Biochemist: What surface of the target does the binder cover?

Structural biologist: The target is a hydrolase from Gammaproteobacteria, possibly just one domain of it. The binder, a nanobody, covers a patch of loops and helix rich in acidic side chains. Every structure and outcome here is computed, and none is measured.

Biochemist: Here are the sequences, each numbered sequentially, with no antibody numbering scheme.

Target: MRPKIVLIRGLFRGKFHWGTFLDHLQATFPDKQILCLDIPGVGERTSELSPCSIEGMVESLRTQLDLTSPVDVVSISMGGMIGLKWAEMYPSEIDRLVCINTSSRGASPFYYRLKPNNYVNLLLALIVSAPTRELLNYQMLSNQALRQDILDAWVLLDQKYPMRKINFFRQLYAAMWFKATLPECELFFVSSTQDSMVDYRATQALAKQWNANLIINEQDGHDIPLDNPIWLCEKLSHCFNRERG

Starting nanobody: QVQLVESGGGLVQAGGSLRLSCAVSGRIFSRYAMGWFRQAPGKEREFVATISRYRGRTLYADSVKGRFTISRDTAKNMVFLQMNSLKIEDTALYYCAVIKRGGGSSNYNGIEAEYWGQGTQVTVSS

Predicted starting complex, target first:
Amino acid sequence: MRPKIVLIRGLFRGKFHWGTFLDHLQATFPDKQILCLDIPGVGERTSELSPCSIEGMVESLRTQLDLTSPVDVVSISMGGMIGLKWAEMYPSEIDRLVCINTSSRGASPFYYRLKPNNYVNLLLALIVSAPTRELLNYQMLSNQALRQDILDAWVLLDQKYPMRKINFFRQLYAAMWFKATLPECELFFVSSTQDSMVDYRATQALAKQWNANLIINEQDGHDIPLDNPIWLCEKLSHCFNRERG
Amino acid sequence: QVQLVESGGGLVQAGGSLRLSCAVSGRIFSRYAMGWFRQAPGKEREFVATISRYRGRTLYADSVKGRFTISRDTAKNMVFLQMNSLKIEDTALYYCAVIKRGGGSSNYNGIEAEYWGQGTQVTVSS
């Protein structure tokens, strides 16, 4: 059985939003299987109702996996909350967990967990056209100049896999109430100081309270896989090329 | 393929000590949290202690906290339960178990064991 890397996206995003990062990641780990997962309500699971709890999302993701061998996990934003809860609930299933730009209730205030300048834009994203919605998403997720090919691809994904408004609120509710517990796995946090969605202090507070590994990115936006896939793959090679044991 | 062999039980006077051992086969030891459970005659099996797989965090039932110590020896693939200040109510069949769910958290709610040994009898006399 090939070693597995499992990828988990955050709010509003699914397995198809990893983009060219997947090619870079596979090149970095040619002997590993890369598995992108959707929670109910996003991507290929867009017709399903999202769980209202991070715990429910964990259970739903696990049904898609062969867990006879433990996995390594790369997760971002709400995906990091899912990864942390998964490692807490099922410690035997995850060896190494990377949490990018994530947060927890109790570790930082709510306005670090989602910066207030995003509140109106997220609500507007629910009622505007697909091109406008994905432009708003790009502006919240990336600090690079707009790349039209990415926007066009996201609009196509939005049209093919539309997310129900109820699922946005169910996912947000789950994320708001999530409180992290130190998991029984090797743990790495990645924090972007230029993140316009999650205040970098939220991710760094988690790392510091647990004396966990912390990797600081000083240039990119919230979606580091989008903004700098090569940099991220380099850091992941240091995380995952250590011997297990 | 999974083998759990408990040993170290016996008869002991109240206030005495015993050390239980569990030999664990194969690759199970490094992957899973391990635990001890016990079952007294006429009672349900109850949680005693767990030790987590990675950080070695321990969790104890309130009834044994401060008296029992769970530990493990990775080189020997063994789990131990040191039982001090034994009481008559500690009399039970003690089981070593592989923990499938939980065992890595600071509380024992939701702990699910998957594989069990045959058990070792501990009898505490007055």

What does the first step, p.Ser52Gly, do?

Structural biologist: Ser52 in the binder's CDR2 rests against target Glu184 and hydrogen-bonds to it. The mutant ranks better and becomes the current lead. Gly52 only grazes Glu184, but binder Ala33 gains contacts with target Pro91 and Ser92, while binder Arg31 loses its hold on target residues 67 to 69. Removing the side chain probably lets the nanobody settle differently.

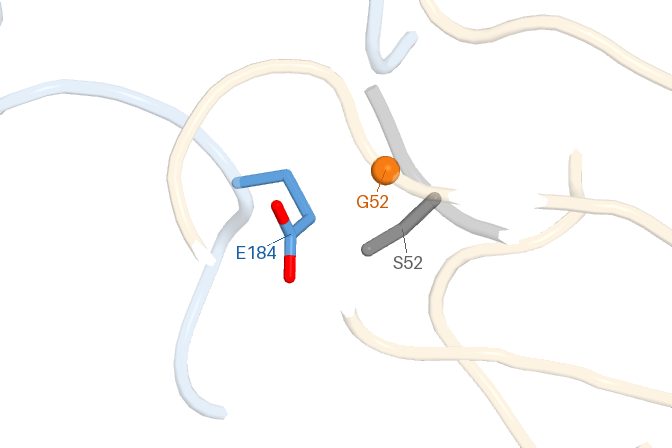
The site of p.Ser52Gly beside target Glu184, with the old side chain gray, the new residue orange and the target blue. In every panel, a dashed line is a polar contact in that particular model; the discussion ignores those that don't recur across predictions.

Biochemist: What about p.Gly52Pro/p.Arg53Lys?

Structural biologist: Gly52 skims target Glu184. Its neighbor Arg53 forms a salt bridge with target Asp95 and hydrogen-bonds to Ile94 and Glu184. The pair ranks far worse, with no reliable placement of the binder. Proline may distort the loop, or lysine may fail to reproduce arginine's bonds.

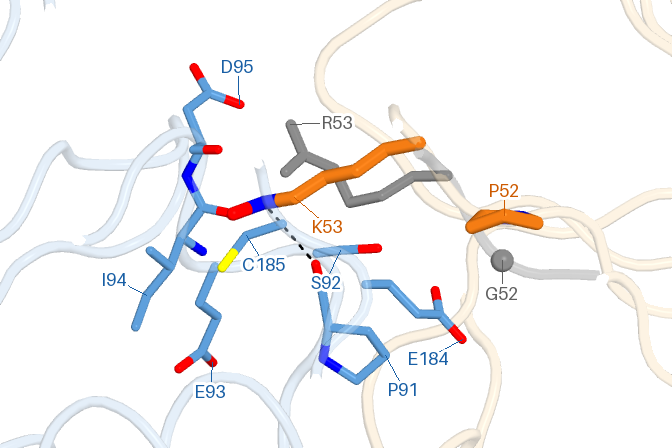
The p.Gly52Pro/p.Arg53Lys sites near target Ile94, Asp95 and Glu184.

Biochemist: And p.Val98Tyr/p.Ile99Glu, in CDR3?

Structural biologist: Val98 brushes target Ser92, to which Ile99 makes a backbone hydrogen bond. This ranks far worse, and the docking is uncertain. Added bulk or added charge could be responsible.

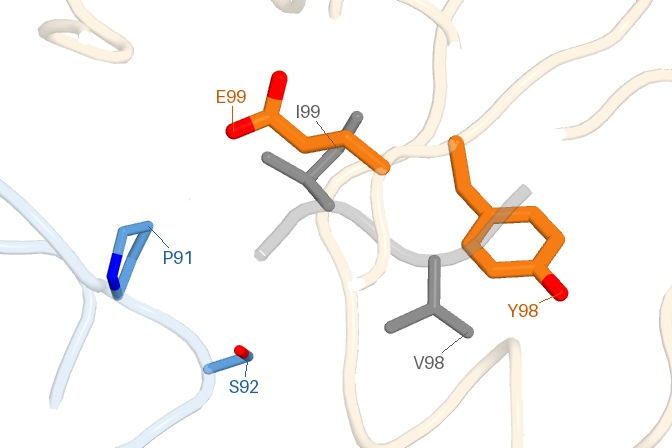
The p.Val98Tyr/p.Ile99Glu sites near target Pro91 and Ser92.

Biochemist: How does p.Gly56Asp fare?

Structural biologist: The backbone of Gly56, in CDR2, hydrogen-bonds to target Glu184. The mutant ranks worse. Asp56 loses that bond and hardly reaches the glutamate, perhaps because the acids repel or the turn needs glycine's flexibility.

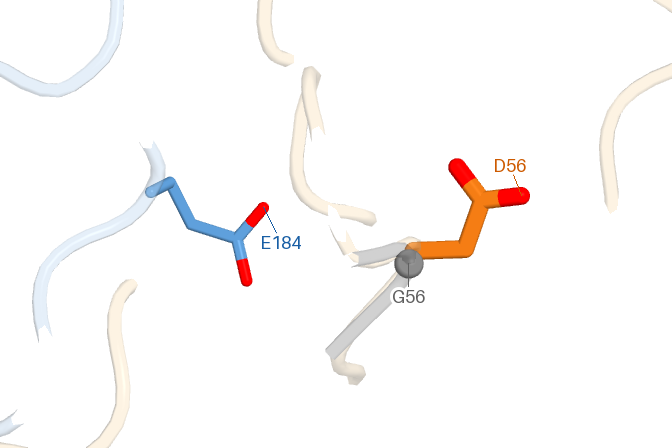
The p.Gly56Asp site beside target Glu184.

Biochemist: Suppose it comes as p.Gly56Asp/p.Ile99Thr?

Structural biologist: Both original residues bond through their backbones, Gly56 to target Glu184 and Ile99 to target Ser92. Together the mutations rank far worse, leaving no dependable pose. Asp56 alone costs less, so the smaller, polar threonine seems to add damage.

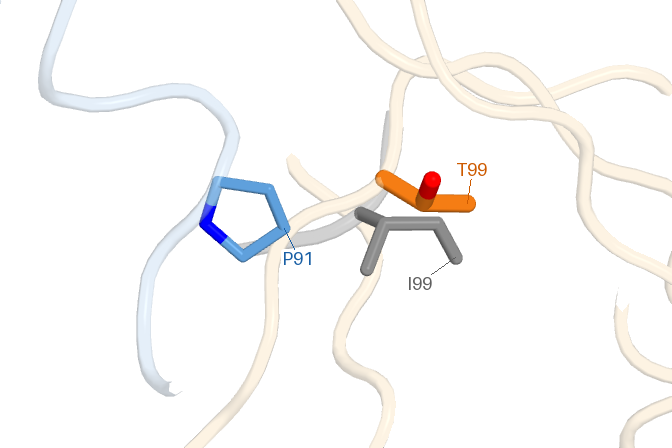
The p.Ile99Thr site near target Pro91.

Biochemist: What happens with p.Arg31His/p.Arg57Glu?

Structural biologist: In the current lead, CDR1's Arg31 lies against target Pro70 and pairs with Asp95. CDR2's Arg57 touches target Glu184 and bonds to it through its backbone. The double mutant ranks far better and takes over as the current lead. His31 keeps the Pro70 contact without the salt bridge, and Glu57 keeps the backbone bond despite the like charges. Binder Asn107 gains hydrogen bonds to target Glu88 and Thr181. Improved CDR3 seating may explain the gain, but neither mutation can be credited alone.

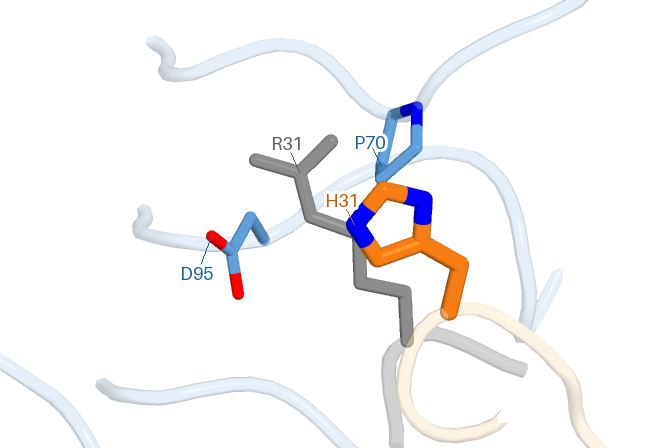
The p.Arg31His site near target Pro70 and Asp95.

Biochemist: Next is p.Arg53Tyr.

Structural biologist: Arg53 links target Ile94, Asp95 and Glu184, though it sits near the similarly charged target Arg244. Tyrosine ranks far worse, and the binder finds no convincing position. A neutral ring cannot form the Asp95 salt bridge, which is a likely cause.

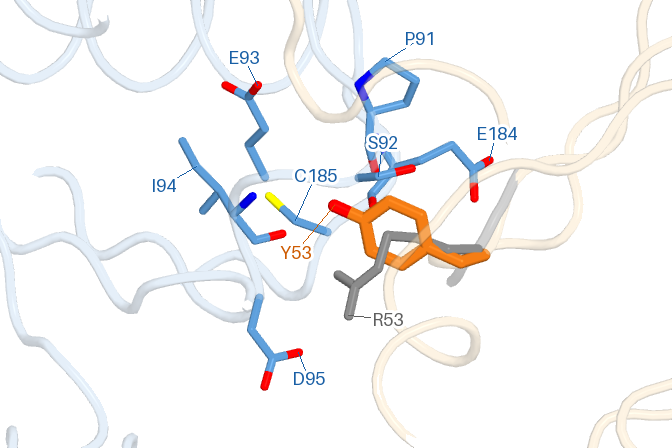
The p.Arg53Tyr variant laid onto the current lead's pose, near target Ile94, Asp95 and Glu184.

Biochemist: And p.Ile99Phe?

Structural biologist: Ile99 now nestles against target Pro91 while its backbone bonds to Ser92. The mutation ranks far worse, with no trustworthy complex. Phenylalanine is also hydrophobic, so shape probably matters here.

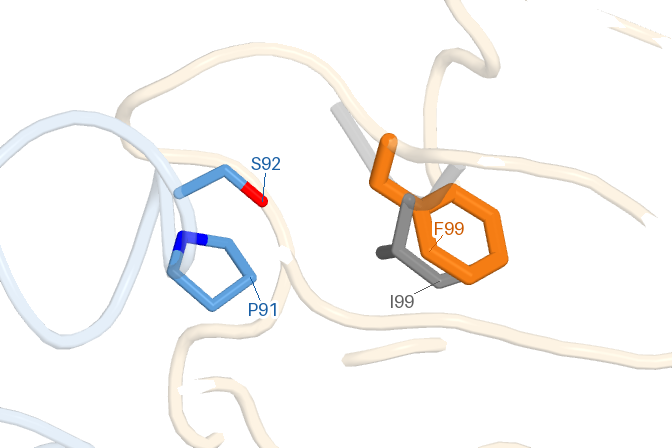
The p.Ile99Phe variant laid onto the current lead's pose, near target Pro91 and Ser92.

Biochemist: What does p.Tyr54Phe do?

Structural biologist: Tyr54 in CDR2 lies across target Glu184, Cys185, Glu186 and Arg244, with a backbone bond to Glu184. The ranking is about the same, so the current lead stays. Phe54 keeps everything except the Arg244 contact, suggesting that the hydroxyl adds little.

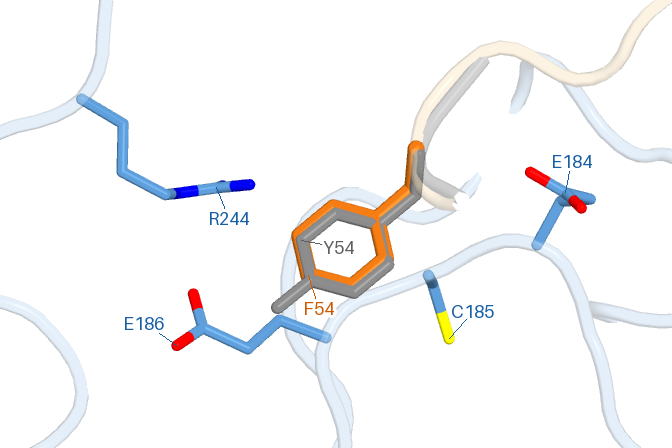
The p.Tyr54Phe site beside target Glu184, Cys185, Glu186 and Arg244.

Biochemist: How about p.His31Arg/p.Ile99Leu?

Structural biologist: His31 touches target Pro70, and Ile99 meets target Pro91 and Ser92. This combination ranks far worse and has no well-defined docking. Restoring arginine might undo the earlier gain, or leucine's different branching might fit poorly.

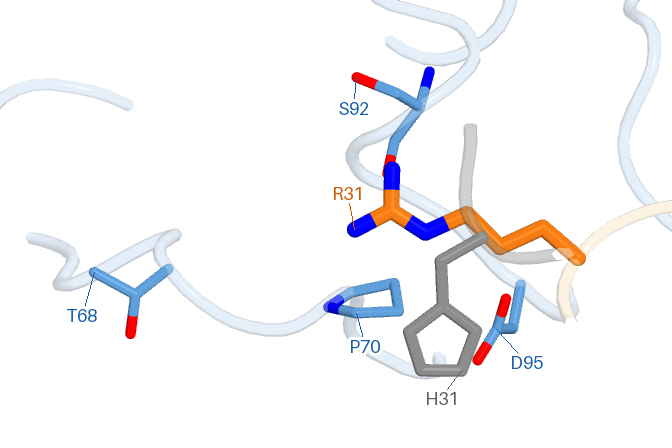
The p.His31Arg site near target Thr68, Pro70, Ser92 and Asp95.

Biochemist: And p.Ser106Asn, farther along CDR3?

Structural biologist: Ser106 makes only glancing contact with target Glu88. Asparagine ranks worse. It has no lasting contact itself, and its neighbors lose hydrogen bonds: Ser105 to target Leu182, and Asn107 to target Glu88. Serine may help shape the loop.

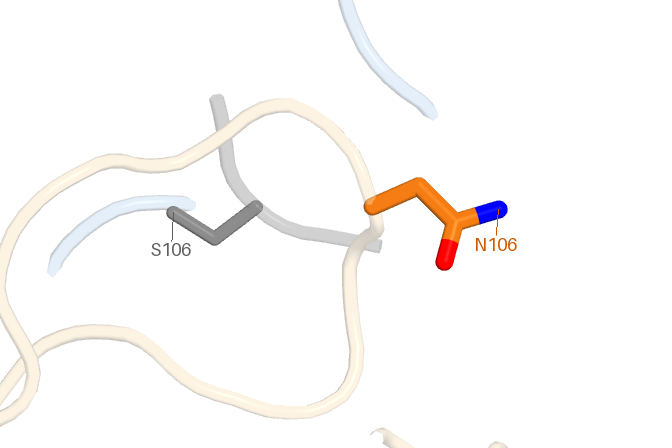
The p.Ser106Asn site, with the earlier binder laid onto the new pose.

Biochemist: What comes of p.Arg55Gly/p.Arg101Gln?

Structural biologist: Arg55 in CDR2 leans on target Leu182 and bonds to Pro183, Glu184 and Cys185. Arg101 in CDR3 forms a salt bridge with target Glu59, lies against Met89 and Tyr90, and hydrogen-bonds to that tyrosine. Replacing both ranks far worse, and the placement becomes unreliable. Two likely anchors go at once, so their shares are unknown.

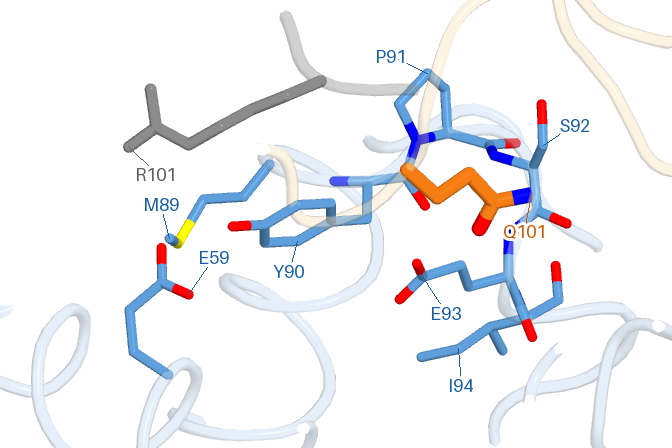
The p.Arg101Gln site, with the variant laid onto the current lead's pose, near target Glu59, Met89 and Tyr90.

Biochemist: Then p.Ser30Arg/p.Gly102Asn?

Structural biologist: Ser30 in CDR1 has no consistent partner, while Gly102 in CDR3 bonds backbone to backbone with target Met89. The result ranks far worse, and the pose shifts. Arg30 lands near target Arg244. Asn102 keeps the Met89 bond and adds contacts with target Glu88 and Pro91, but binder Ser105 and Asn107 lose their bonds to Leu182 and Glu88. Repulsion or crowding could be displacing the binder.

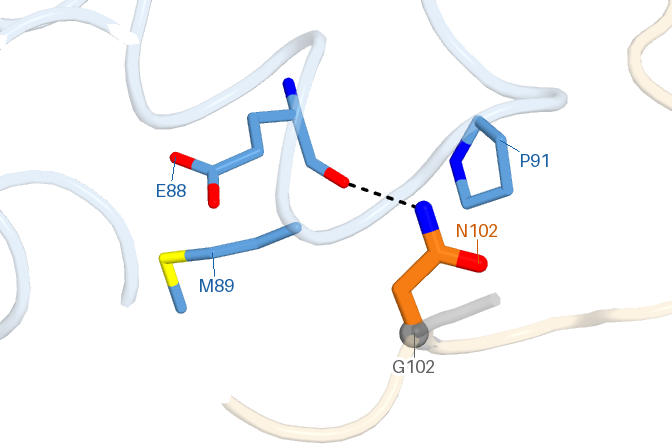
The p.Gly102Asn site beside target Glu88, Met89 and Pro91.

Biochemist: What about p.Arg101Lys?

Structural biologist: Arg101 holds target Glu59, Met89 and Tyr90. Lysine ranks about level and is not carried forward. It preserves the salt bridge and the packing but drops the hydrogen bond to Tyr90, so a long, positive side chain appears sufficient.

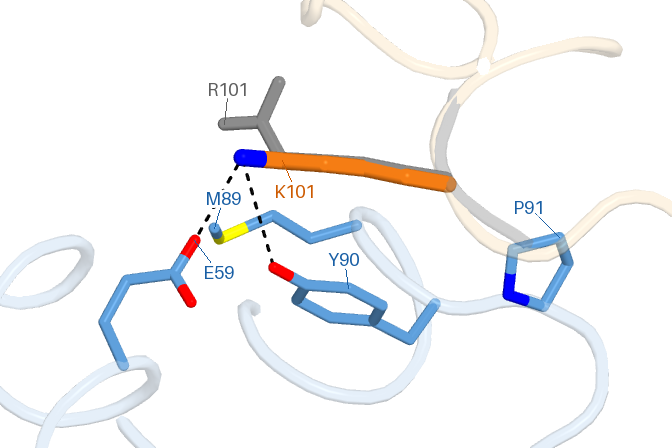
The p.Arg101Lys site beside target Glu59, Met89 and Tyr90.

Biochemist: And p.Gly103Leu?

Structural biologist: Gly103 in CDR3 has no persistent contact with the target. With leucine, the design ranks far worse. Leu103 finds no partner either. Binder Arg53 gains a bond to the target's Glu184 backbone, but binder Arg101, Ser105 and Asn107 lose contacts with target Met89, Leu182 and Glu88, respectively. Glycine probably permits the loop shape that positions them.

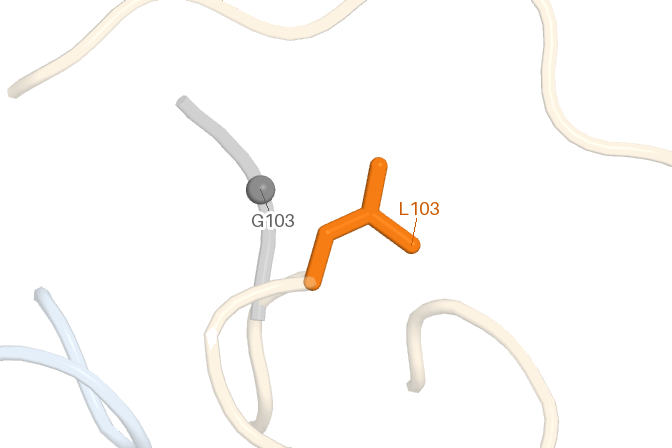
The p.Gly103Leu site, with the earlier binder laid onto the new pose.

Biochemist: How does p.His31Arg/p.Asn107Asp do?

Structural biologist: His31 rests on target Pro70, and Asn107 hydrogen-bonds to target Glu88 and Thr181. These mutations rank far worse. Arg31 regains the salt bridge to target Asp95, but Asp107 loses its contacts, and binder Arg101 and Tyr108 give up contacts with target Tyr90 and Lys85. Aspartate's side chain cannot donate hydrogen bonds and may repel Glu88, though Arg31 could share the blame.

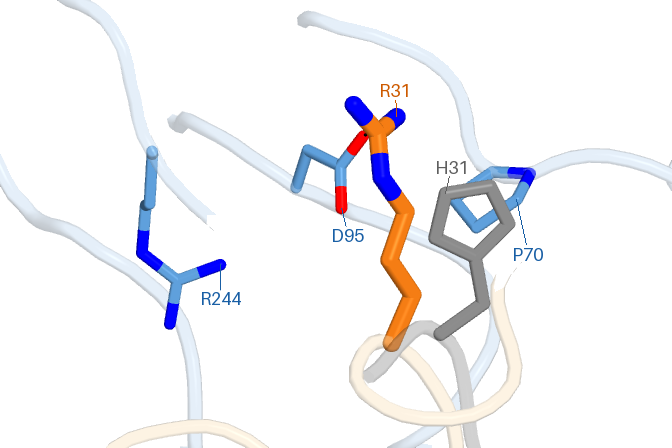
The p.His31Arg site near target Pro70, Asp95 and Arg244.

Biochemist: What does p.Gly52Ser do?

Structural biologist: Gly52 only just reaches target Glu184. Restoring serine ranks far worse. Ser52 bonds to Glu184 again, but binder Gly56 loses its backbone bond to that glutamate and binder Arg53 stops resting against it. As in the first step, a side chain here seems to hinder a better arrangement.

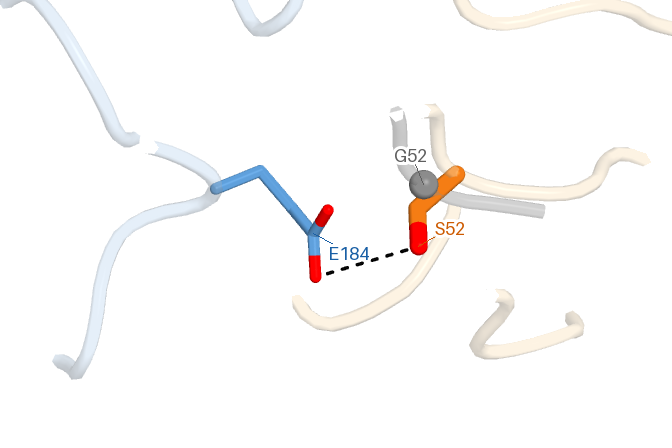
The p.Gly52Ser site beside target Glu184.

Biochemist: Which design comes out best overall?

Structural biologist: The one carrying p.Arg31His/p.Ser52Gly/p.Arg57Glu. It ranks far better than the start, and its interface is predicted with confidence.

Final nanobody: QVQLVESGGGLVQAGGSLRLSCAVSGRIFSHYAMGWFRQAPGKEREFVATIGRYRGETLYADSVKGRFTISRDTAKNMVFLQMNSLKIEDTALYYCAVIKRGGGSSNYNGIEAEYWGQGTQVTVSS

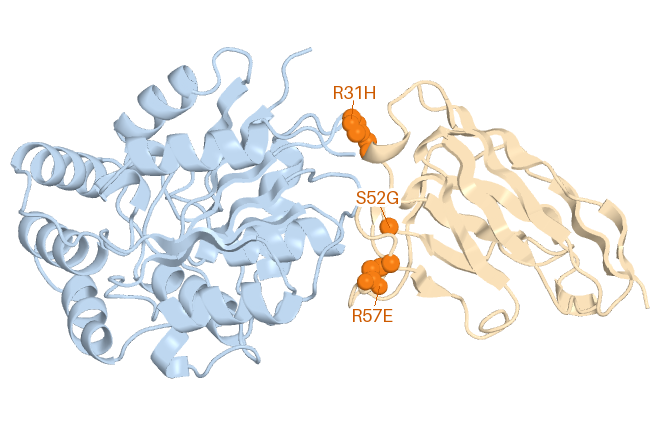
The whole final complex, with the target pale blue, the binder pale orange and side chains that differ from the start as orange spheres.

Biochemist: So what does this target want from a binder?

Structural biologist: The predictions favor a CDR2 whose backbone wraps target Glu184, with glycines at binder positions 52 and 56. Binder Arg53 pairs with target Asp95, an aromatic ring at binder 54 covers target residues 184 to 186, and binder Arg55 bonds to the backbone nearby. His31 and Glu57 in the binder are favored as a pair.

In CDR3, they favor isoleucine at 99 against target Pro91, and arginine or lysine at 101 facing target Glu59. The binder's small residues at 102, 103 and 106 appear to keep Asn107 bonded to target Glu88 and Thr181, while binder Tyr108 lies against the target's helices.

They argue against bulk in the binder's glycine-rich stretch, rings at binder positions 53 or 99, and aspartate at 56 or, less certainly, 107. An added hydrogen bond or salt bridge is not expected to help if it unseats the surrounding loops.